The starting design was a 69-residue minibinder that laid two helices against a largely helical face of its target, a tetratricopeptide repeat protein from Rotaria sp. Silwood1. Every structure and every change in binding described here was computed, not measured.

Target sequence: MHEKSLAIRLHDLPKNHLDIATSYYNISLVYFKQCDYEKAIEFLNKTLEIELHSFPPNHLNLGKTYDTLAGALYEQGSFKEALENMMKSFKINSIYLSRNHPTIIDNLEKITFMTCRYEQWRRSNEVRERFSEKNNSPE

Starting binder: MSERQKRLIRRLERLVANLAAAVRTGNPRAVAQARRAIAEFIAEFRRDDDDDDDDDDDRRDDDRDDDRR

This is the structural model for those sequences.
């Protein structure tokens, strides 16, 4: 169903159209459920490309897309990118959702644990981390 | 986005940066301190604290007043 819908949307609509973005997002969820995070990320990036051209930069759908993308990146082991996308999701969600909304709390908790996971990963790869520091821990 | 929102985002970004720096040092005490600061930030969101200076408990009176001035 989603693949057929995508083909129709690509043919009949501009590539930046929101119907195409919805199809890409749904395809990404299928791959996510199959643990094919590389393909999930590919389709989430396609979703973002259309949404960023179609929506104002703070549209709530972007917050959802960034959250899902962060999850797929985290499962793939791309911890830095996962954290970056979760921060983007939080910034958008915090415009629209109340402070105590479960989504906001979930964003903050994920930001915390993704920060720790990313920095632990960096410490484990100390050669790379050591060369990226100007001095010992200036920040 | 409102000025209050911008201020909260900047506060989170600083807390995250402090946590990242603490983890980089490998000092468990520094990590615990940085995690505690973020937990306090999250607790403010959970309480829906539109009134942090409520004086029902000593929460307001003890929190930061002693070492501010």
């Amino acid at each position: 169903m989603h693949e057929k819908s995508l083909a129709i949307r690509l043919h009949d609509l501009p590539k930046n159209h929101l119907d195409i973005a919805t199809s890409y997002y749904n395809i990404s969820l299928v791959y996510f459920k199959q643990c094919d995070y590389e393909k999930a990320i590919e389709f989430l990036n396609k979703t973002l490309e259309i949404e960023l051209h179609s929506f104002p930069p703070n549209h709530l759908n972007l917050g959802k897309t960034y959250d899902t993308l962060a999850g797929a990146l985290y499962e793939q082991g791309s911890f830095k990118e996962a954290l970056e996308n979760m921060m983007k999701s939080f910034k958008i969600n915090s415009i629209y959702l109340s402070r105590n909304h479960p989504t906001i709390i979930d964003n903050l908790e994920k930001i915390t644990f993704m920060t720790c996971r990313y920095e632990q990963w960096r410490r484990s790869n100390e050669v790379r981390e050591r060369f990226s520091e100007k001095n010992n821990s200036p920040e | 986005m409102s000025e209050r929102q911008k201020r909260l985002i900047r506060r989170l970004e600083r807390l995250v940066a402090n946590l990242a720096a603490a983890v980089r040092t490998g000092n468990p005490r520094a990590v615990a301190q940085a995690r505690r600061a973020i937990a306090e930030f999250i607790a403010e969101f959970r309480r829906d604290d539109d009134d942090d200076d409520d004086d029902d408990d000593d929460r307001r009176d003890d929190d930061r007043d002693d070492d501010r001035r």

From the binder's first helix, Leu12, Val16, Leu19 and Val23 ran along the target from Met87 and Phe90 to Cys116 and Gln120. From the second, Phe41, Ile42 and Phe45 gathered around target Leu108. Binder Glu13, Arg24 and Arg46 formed salt bridges with target Lys91, Glu119 and Glu109, respectively. This design was our first reference, the running best on which each candidate was built and against which it was judged.

We begin with Glu13 to His, Arg24 to Gln, Thr25 to Gln and Asp49 to Val, together predicted to be detrimental. The candidate could not be placed reliably on the target. It gave up the charges that had paired with target Lys91 and Glu119, a plausible cost, though no single substitution could be blamed.

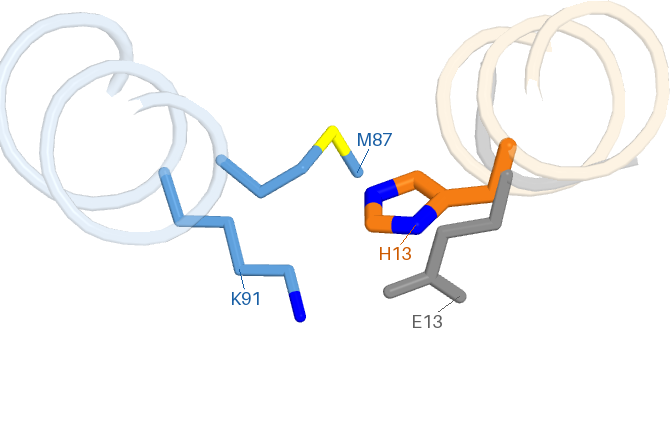
Glu13 to His, overlaid on the reference pose near target Met87 and Lys91, with the old side chain gray, the new one orange and target residues blue. In every panel, a dashed line is a polar contact in that particular model; the text goes by what most predictions agree on, which may be fewer bonds.

Carrying Val16 to Thr, Phe41 to Val, Phe45 to Leu and Asp49 to Glu, the binder was predicted to be far weaker, and its position became uncertain. Val16 had rested on target Thr115, and both phenylalanines on Leu108. Shrinking both rings while adding a hydroxyl may have removed too much hydrophobic packing at once.

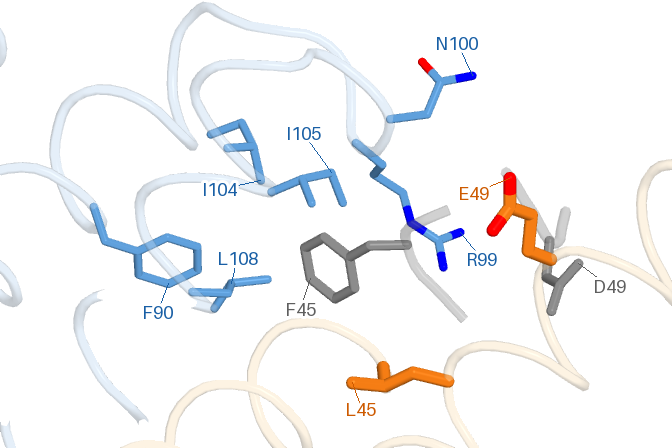
Phe45 to Leu and Asp49 to Glu, overlaid on the reference pose near target Phe90, Arg99 and Leu108.

Once Arg24 to His was in the sequence, computed affinity was essentially unchanged. Histidine only grazed target Glu119, Arg123 and Glu126. The salt bridge to Glu119 went, but so did a positive charge beside target Arg122, and the two effects may have cancelled.

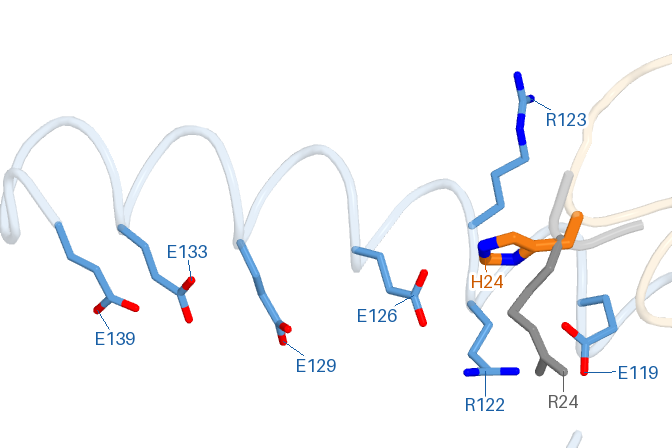
Arg24 to His, with target Glu119, Arg122, Arg123 and Glu126.

With Glu13 to Ala, the modelled binder bound less readily. No dependable pose emerged, but a methyl group cannot replace a carboxylate, which suggested that the salt bridge to target Lys91 mattered.

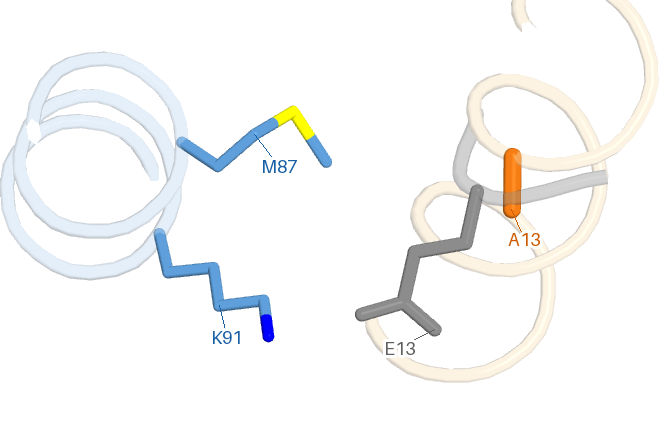
Glu13 to Ala, with target Met87 and Lys91.

Leu12 to Trp, Leu19 to Trp, Thr25 to Ala and Asp48 to Leu were jointly predicted to be very detrimental. Leu12 had nestled against target Met87, Phe90 and Leu108, and Leu19 against Thr112, Thr115 and Cys116. Tryptophans may have overfilled those spaces, although the complex was too uncertain to show it.

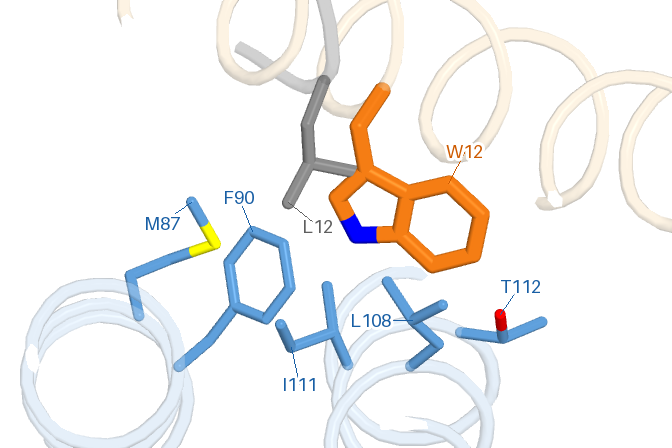
Leu12 to Trp, with target Met87, Phe90 and Leu108.

Carrying Glu13 to Gln, the candidate was probably a weaker binder than the reference. Glutamine merely brushed target Met87, the bridge to Lys91 was gone, and binder Ile38 left target Thr112. Since glutamine keeps glutamate's size, this result and the alanine one pointed to the charge itself.

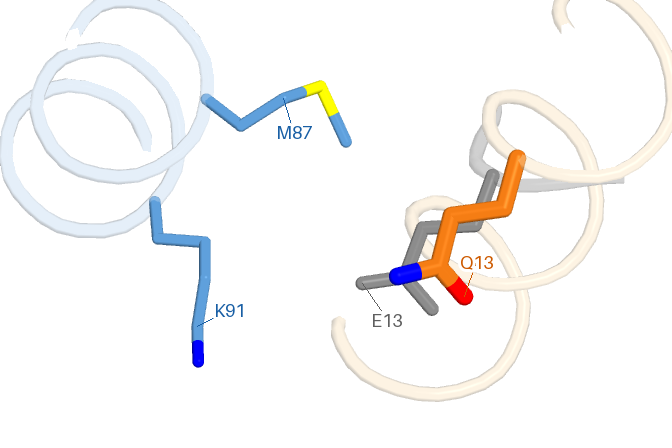
Glu13 to Gln, with target Met87 and Lys91.

After Phe41 to His, predicted affinity was much lower, and the binder had no settled placement. The phenyl ring had lain against target Leu108, and a smaller, polar ring presumably suited that greasy neighbour poorly.

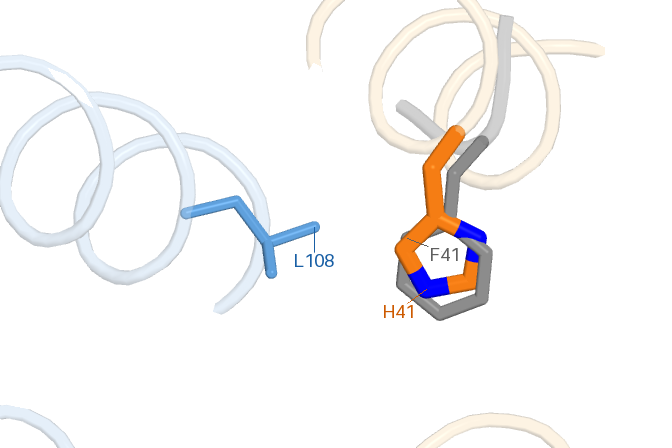
Phe41 to His, with target Leu108.

Given Met1 to His, the binder was expected to bind about as before. The terminal methionine had only skimmed target Ile95, and histidine found no lasting partner. Binder Arg24 also lost its bridge to Glu119, another hint that this pairing was dispensable.

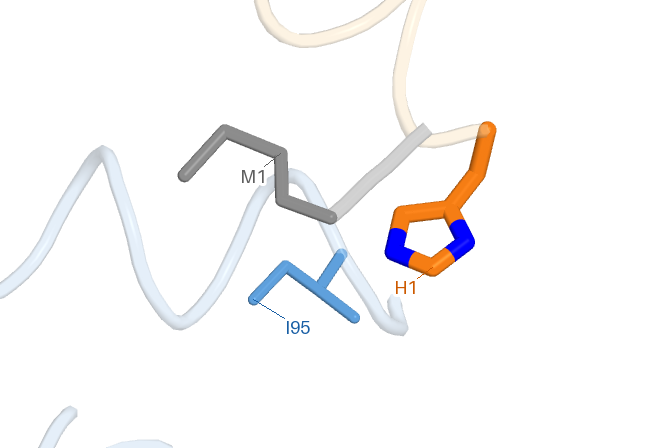
Met1 to His near target Ile95, with the old binder laid onto the new pose.

The computed verdict on Gly26 to Trp was unfavorable. This loop glycine had lain just within reach of target Arg123. Tryptophan might have crowded the target or strained a turn that needed glycine's flexibility, but without a trustworthy pose the contacts could not say.

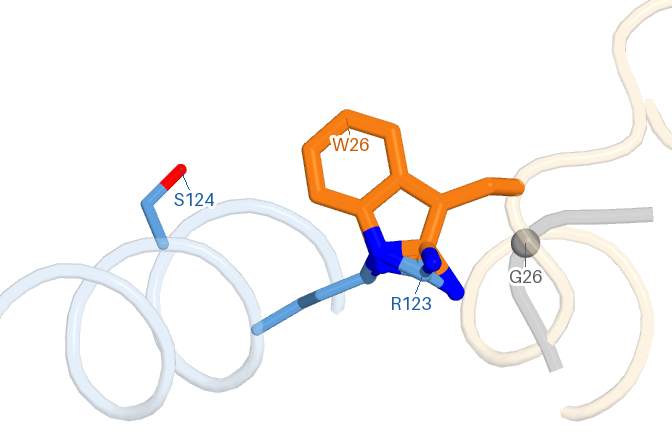
Gly26 to Trp, with target Arg123 and Ser124.

With Arg46 to Phe, the candidate was predicted to be a far weaker binder, and its docking was unresolved. Arginine had done two jobs, lying against target Ile105 and pairing its charged tip with Glu109. A phenyl ring could at best have done the first.

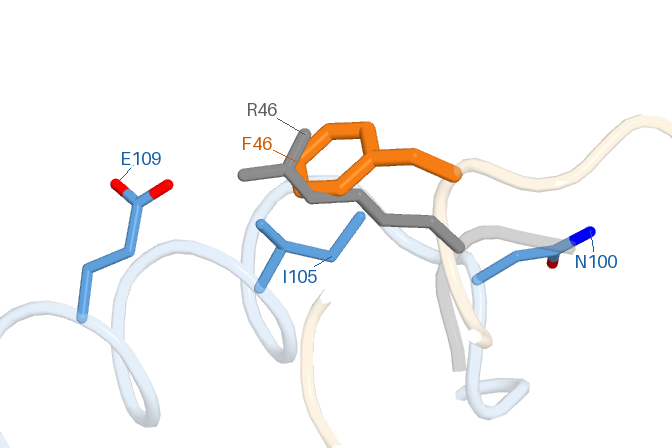
Arg46 to Phe, with target Asn100, Ile105 and Glu109.

Once Leu12 to Asn, Thr25 to Tyr, Phe41 to Tyr and Glu44 to Gln were in, expected affinity fell sharply. No convincing complex formed in the model. Positions 12 and 41 had both touched target Leu108, so polar groups there were likely suspects, though neither substitution was tested alone.

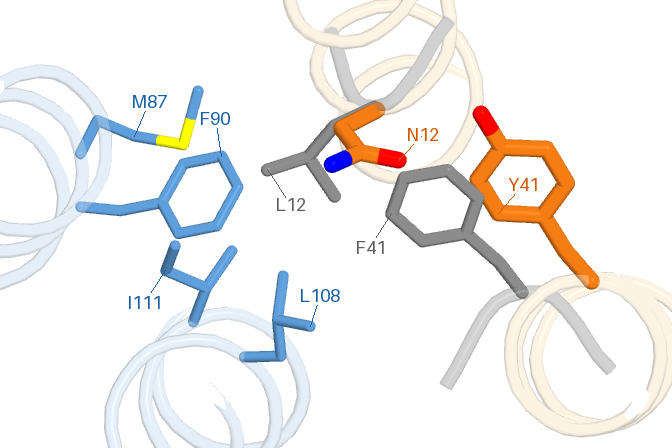
Leu12 to Asn and Phe41 to Tyr, overlaid on the reference pose near target Phe90 and Leu108.

Bearing Leu19 to Val, the binder was predicted to engage less readily, in an orientation that remained unclear. Leucine had spanned target Thr112, Thr115 and Cys116. Valine is shorter and less comfortable in a helix, and either could have contributed.

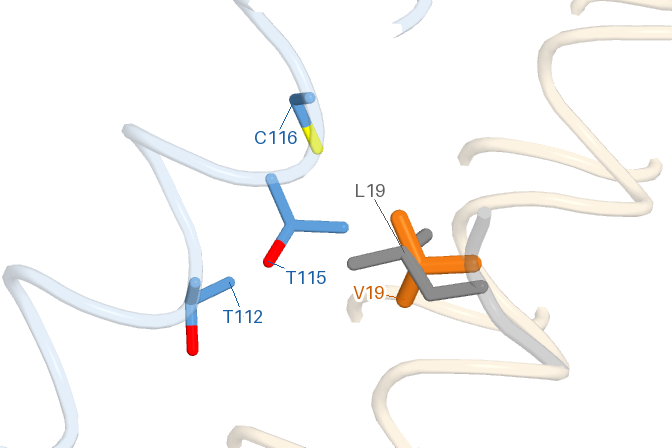
Leu19 to Val, with target Thr112, Thr115 and Cys116.

Val16 to Leu was predicted to be beneficial. Leucine kept the contact with target Thr115 and reached Ile111 as well, apparently filling hydrophobic space that valine had left open. Although binder Leu19 slipped off target Thr112, this candidate became the reference.

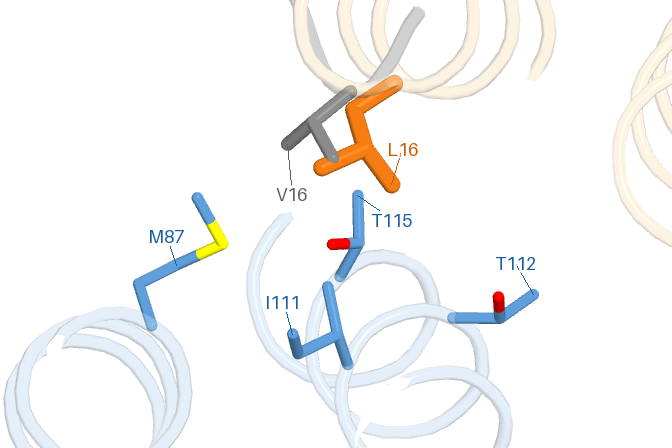
Val16 to Leu, with target Ile111 and Thr115.

Carrying Arg11 to Glu, Arg24 to Ile, Arg35 to Val and Ile42 to Val, the binder was probably far weaker, and it could not be positioned with confidence. Ile42 had packed against target Ile105, Leu108 and Glu109. Trimming it may have hurt, as may the large shift toward negative charge, but the causes could not be separated.

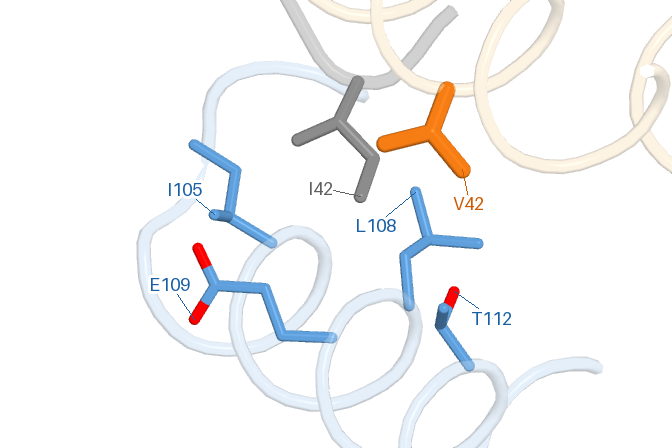
Ile42 to Val, with target Ile105, Leu108 and Glu109.

After Gln5 to Thr, modelled affinity was lower. Glutamine had hydrogen-bonded to target Ser94, whereas threonine scarcely reached it. Being polar was apparently not enough without the length.

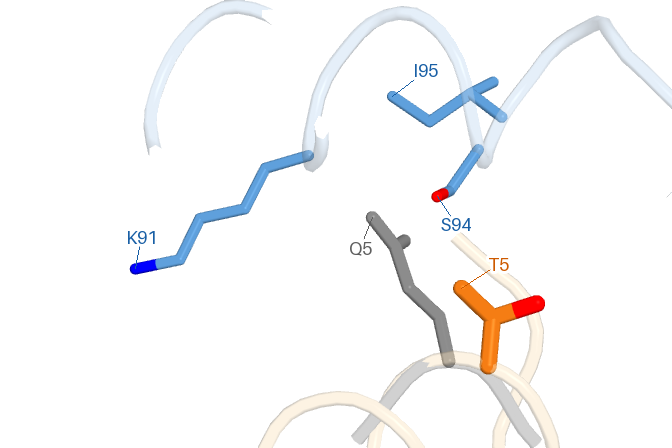
Gln5 to Thr, with target Lys91, Ser94 and Ile95.

With Leu8 to Gly, the binder was predicted to bind more readily. Leucine had pressed on target Arg99; glycine hardly met it, and binder Asp48 packed against it instead. Clearing room may have let the arginine settle beside an acidic partner, an inference worth caution because glycine usually destabilizes helices. The new reference carried both Leu16 and Gly8.

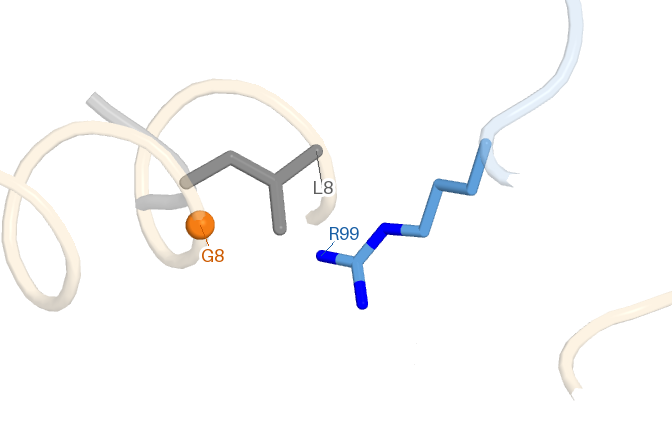
Leu8 to Gly, with target Arg99.

Leu12 to Phe, Arg24 to His, Thr25 to Ala and Phe45 to Leu were together computed to be beneficial. Position 12 kept target Leu108 and traded Phe90 for Ile111, while Leu45 kept Arg99 and traded Phe90, Ile104 and Leu108 for Ile105. Arg24 had by then offered only a like charge near target Arg122; His24 packed on that residue and hydrogen-bonded to Glu119 and, through the backbone, to Arg123. Ala25 stayed peripheral.

Elsewhere, binder Met1 settled on target Ser94 and Ile95, and Gln5 bonded to the backbone of target Leu97. Binder Ile9, Leu19 and Phe41 left target Lys91, Thr115 and Leu108, respectively. The ring gained at 12 may have complemented the one lost at 45, but credit belonged to the set: His24 alone had been neutral, and Leu45 and Ala25 had appeared in unfavorable combinations. All four were carried into the reference.

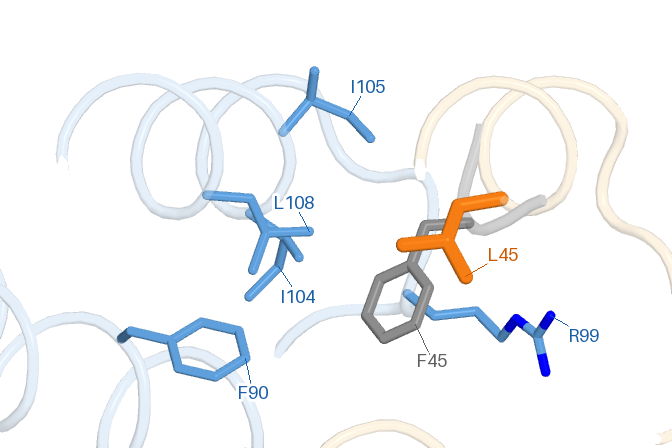
Phe45 to Leu, with target Phe90, Arg99, Ile105 and Leu108.

Carrying Asp48 to Glu, the candidate was predicted to bind much like the reference, which stayed in place. Aspartate had by then only brushed target Asn100, and the longer glutamate formed a salt bridge with Arg99. The cost of ordering a flexible, hydrated loop residue may have offset that gain.

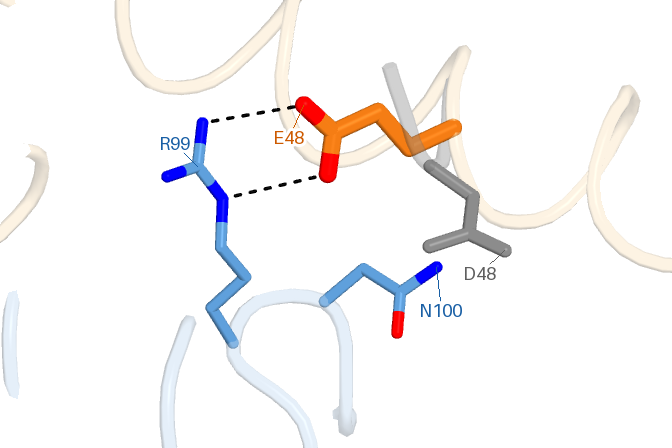
Asp48 to Glu, with target Arg99 and Asn100.

The best design overall therefore combined Leu8 to Gly, Leu12 to Phe, Val16 to Leu, Arg24 to His, Thr25 to Ala and Phe45 to Leu. It was predicted to bind far better than the start, with a confidently modelled interface.

Final binder: MSERQKRGIRRFERLLANLAAAVHAGNPRAVAQARRAIAEFIAELRRDDDDDDDDDDDRRDDDRDDDRR

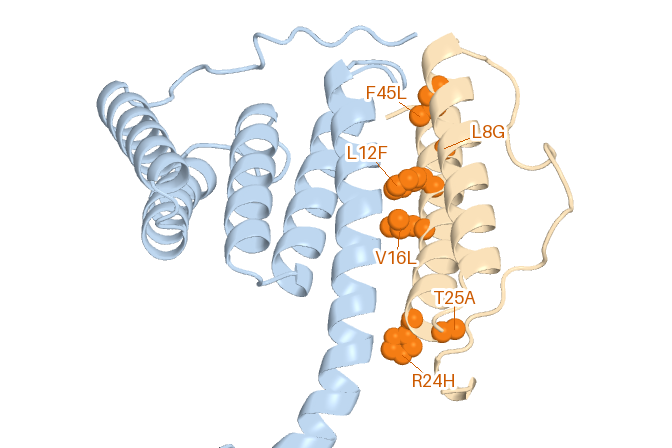
The final complex, with the target pale blue, the binder pale orange and the side chains that differ from the start as orange spheres.

So what did this target want? The predictions favored a well-fitted hydrophobic surface over its Ile105, Leu108, Ile111, Thr115 and Cys116. On the binder, that meant leucine rather than valine at 16 and 19, supported by Val23, Ile38 and Ile42, with Phe12 and Leu45 favored as part of a set that included His24. Around that surface, they favored a negative charge at 13 for target Lys91, arginine at 46 for Glu109, a long hydrogen-bonding side chain at 5 for Ser94, and little bulk at 8 beside Arg99.

They argued against histidine in place of Phe41, tryptophan at the loop's Gly26 and, less certainly, polar or oversized residues in the hydrophobic centre. Salt bridges had to be judged individually: replacing the binder's partners for target Lys91 and Glu109 was predicted to be costly, while losing the bridge to Glu119 or adding one to Arg99 made little difference.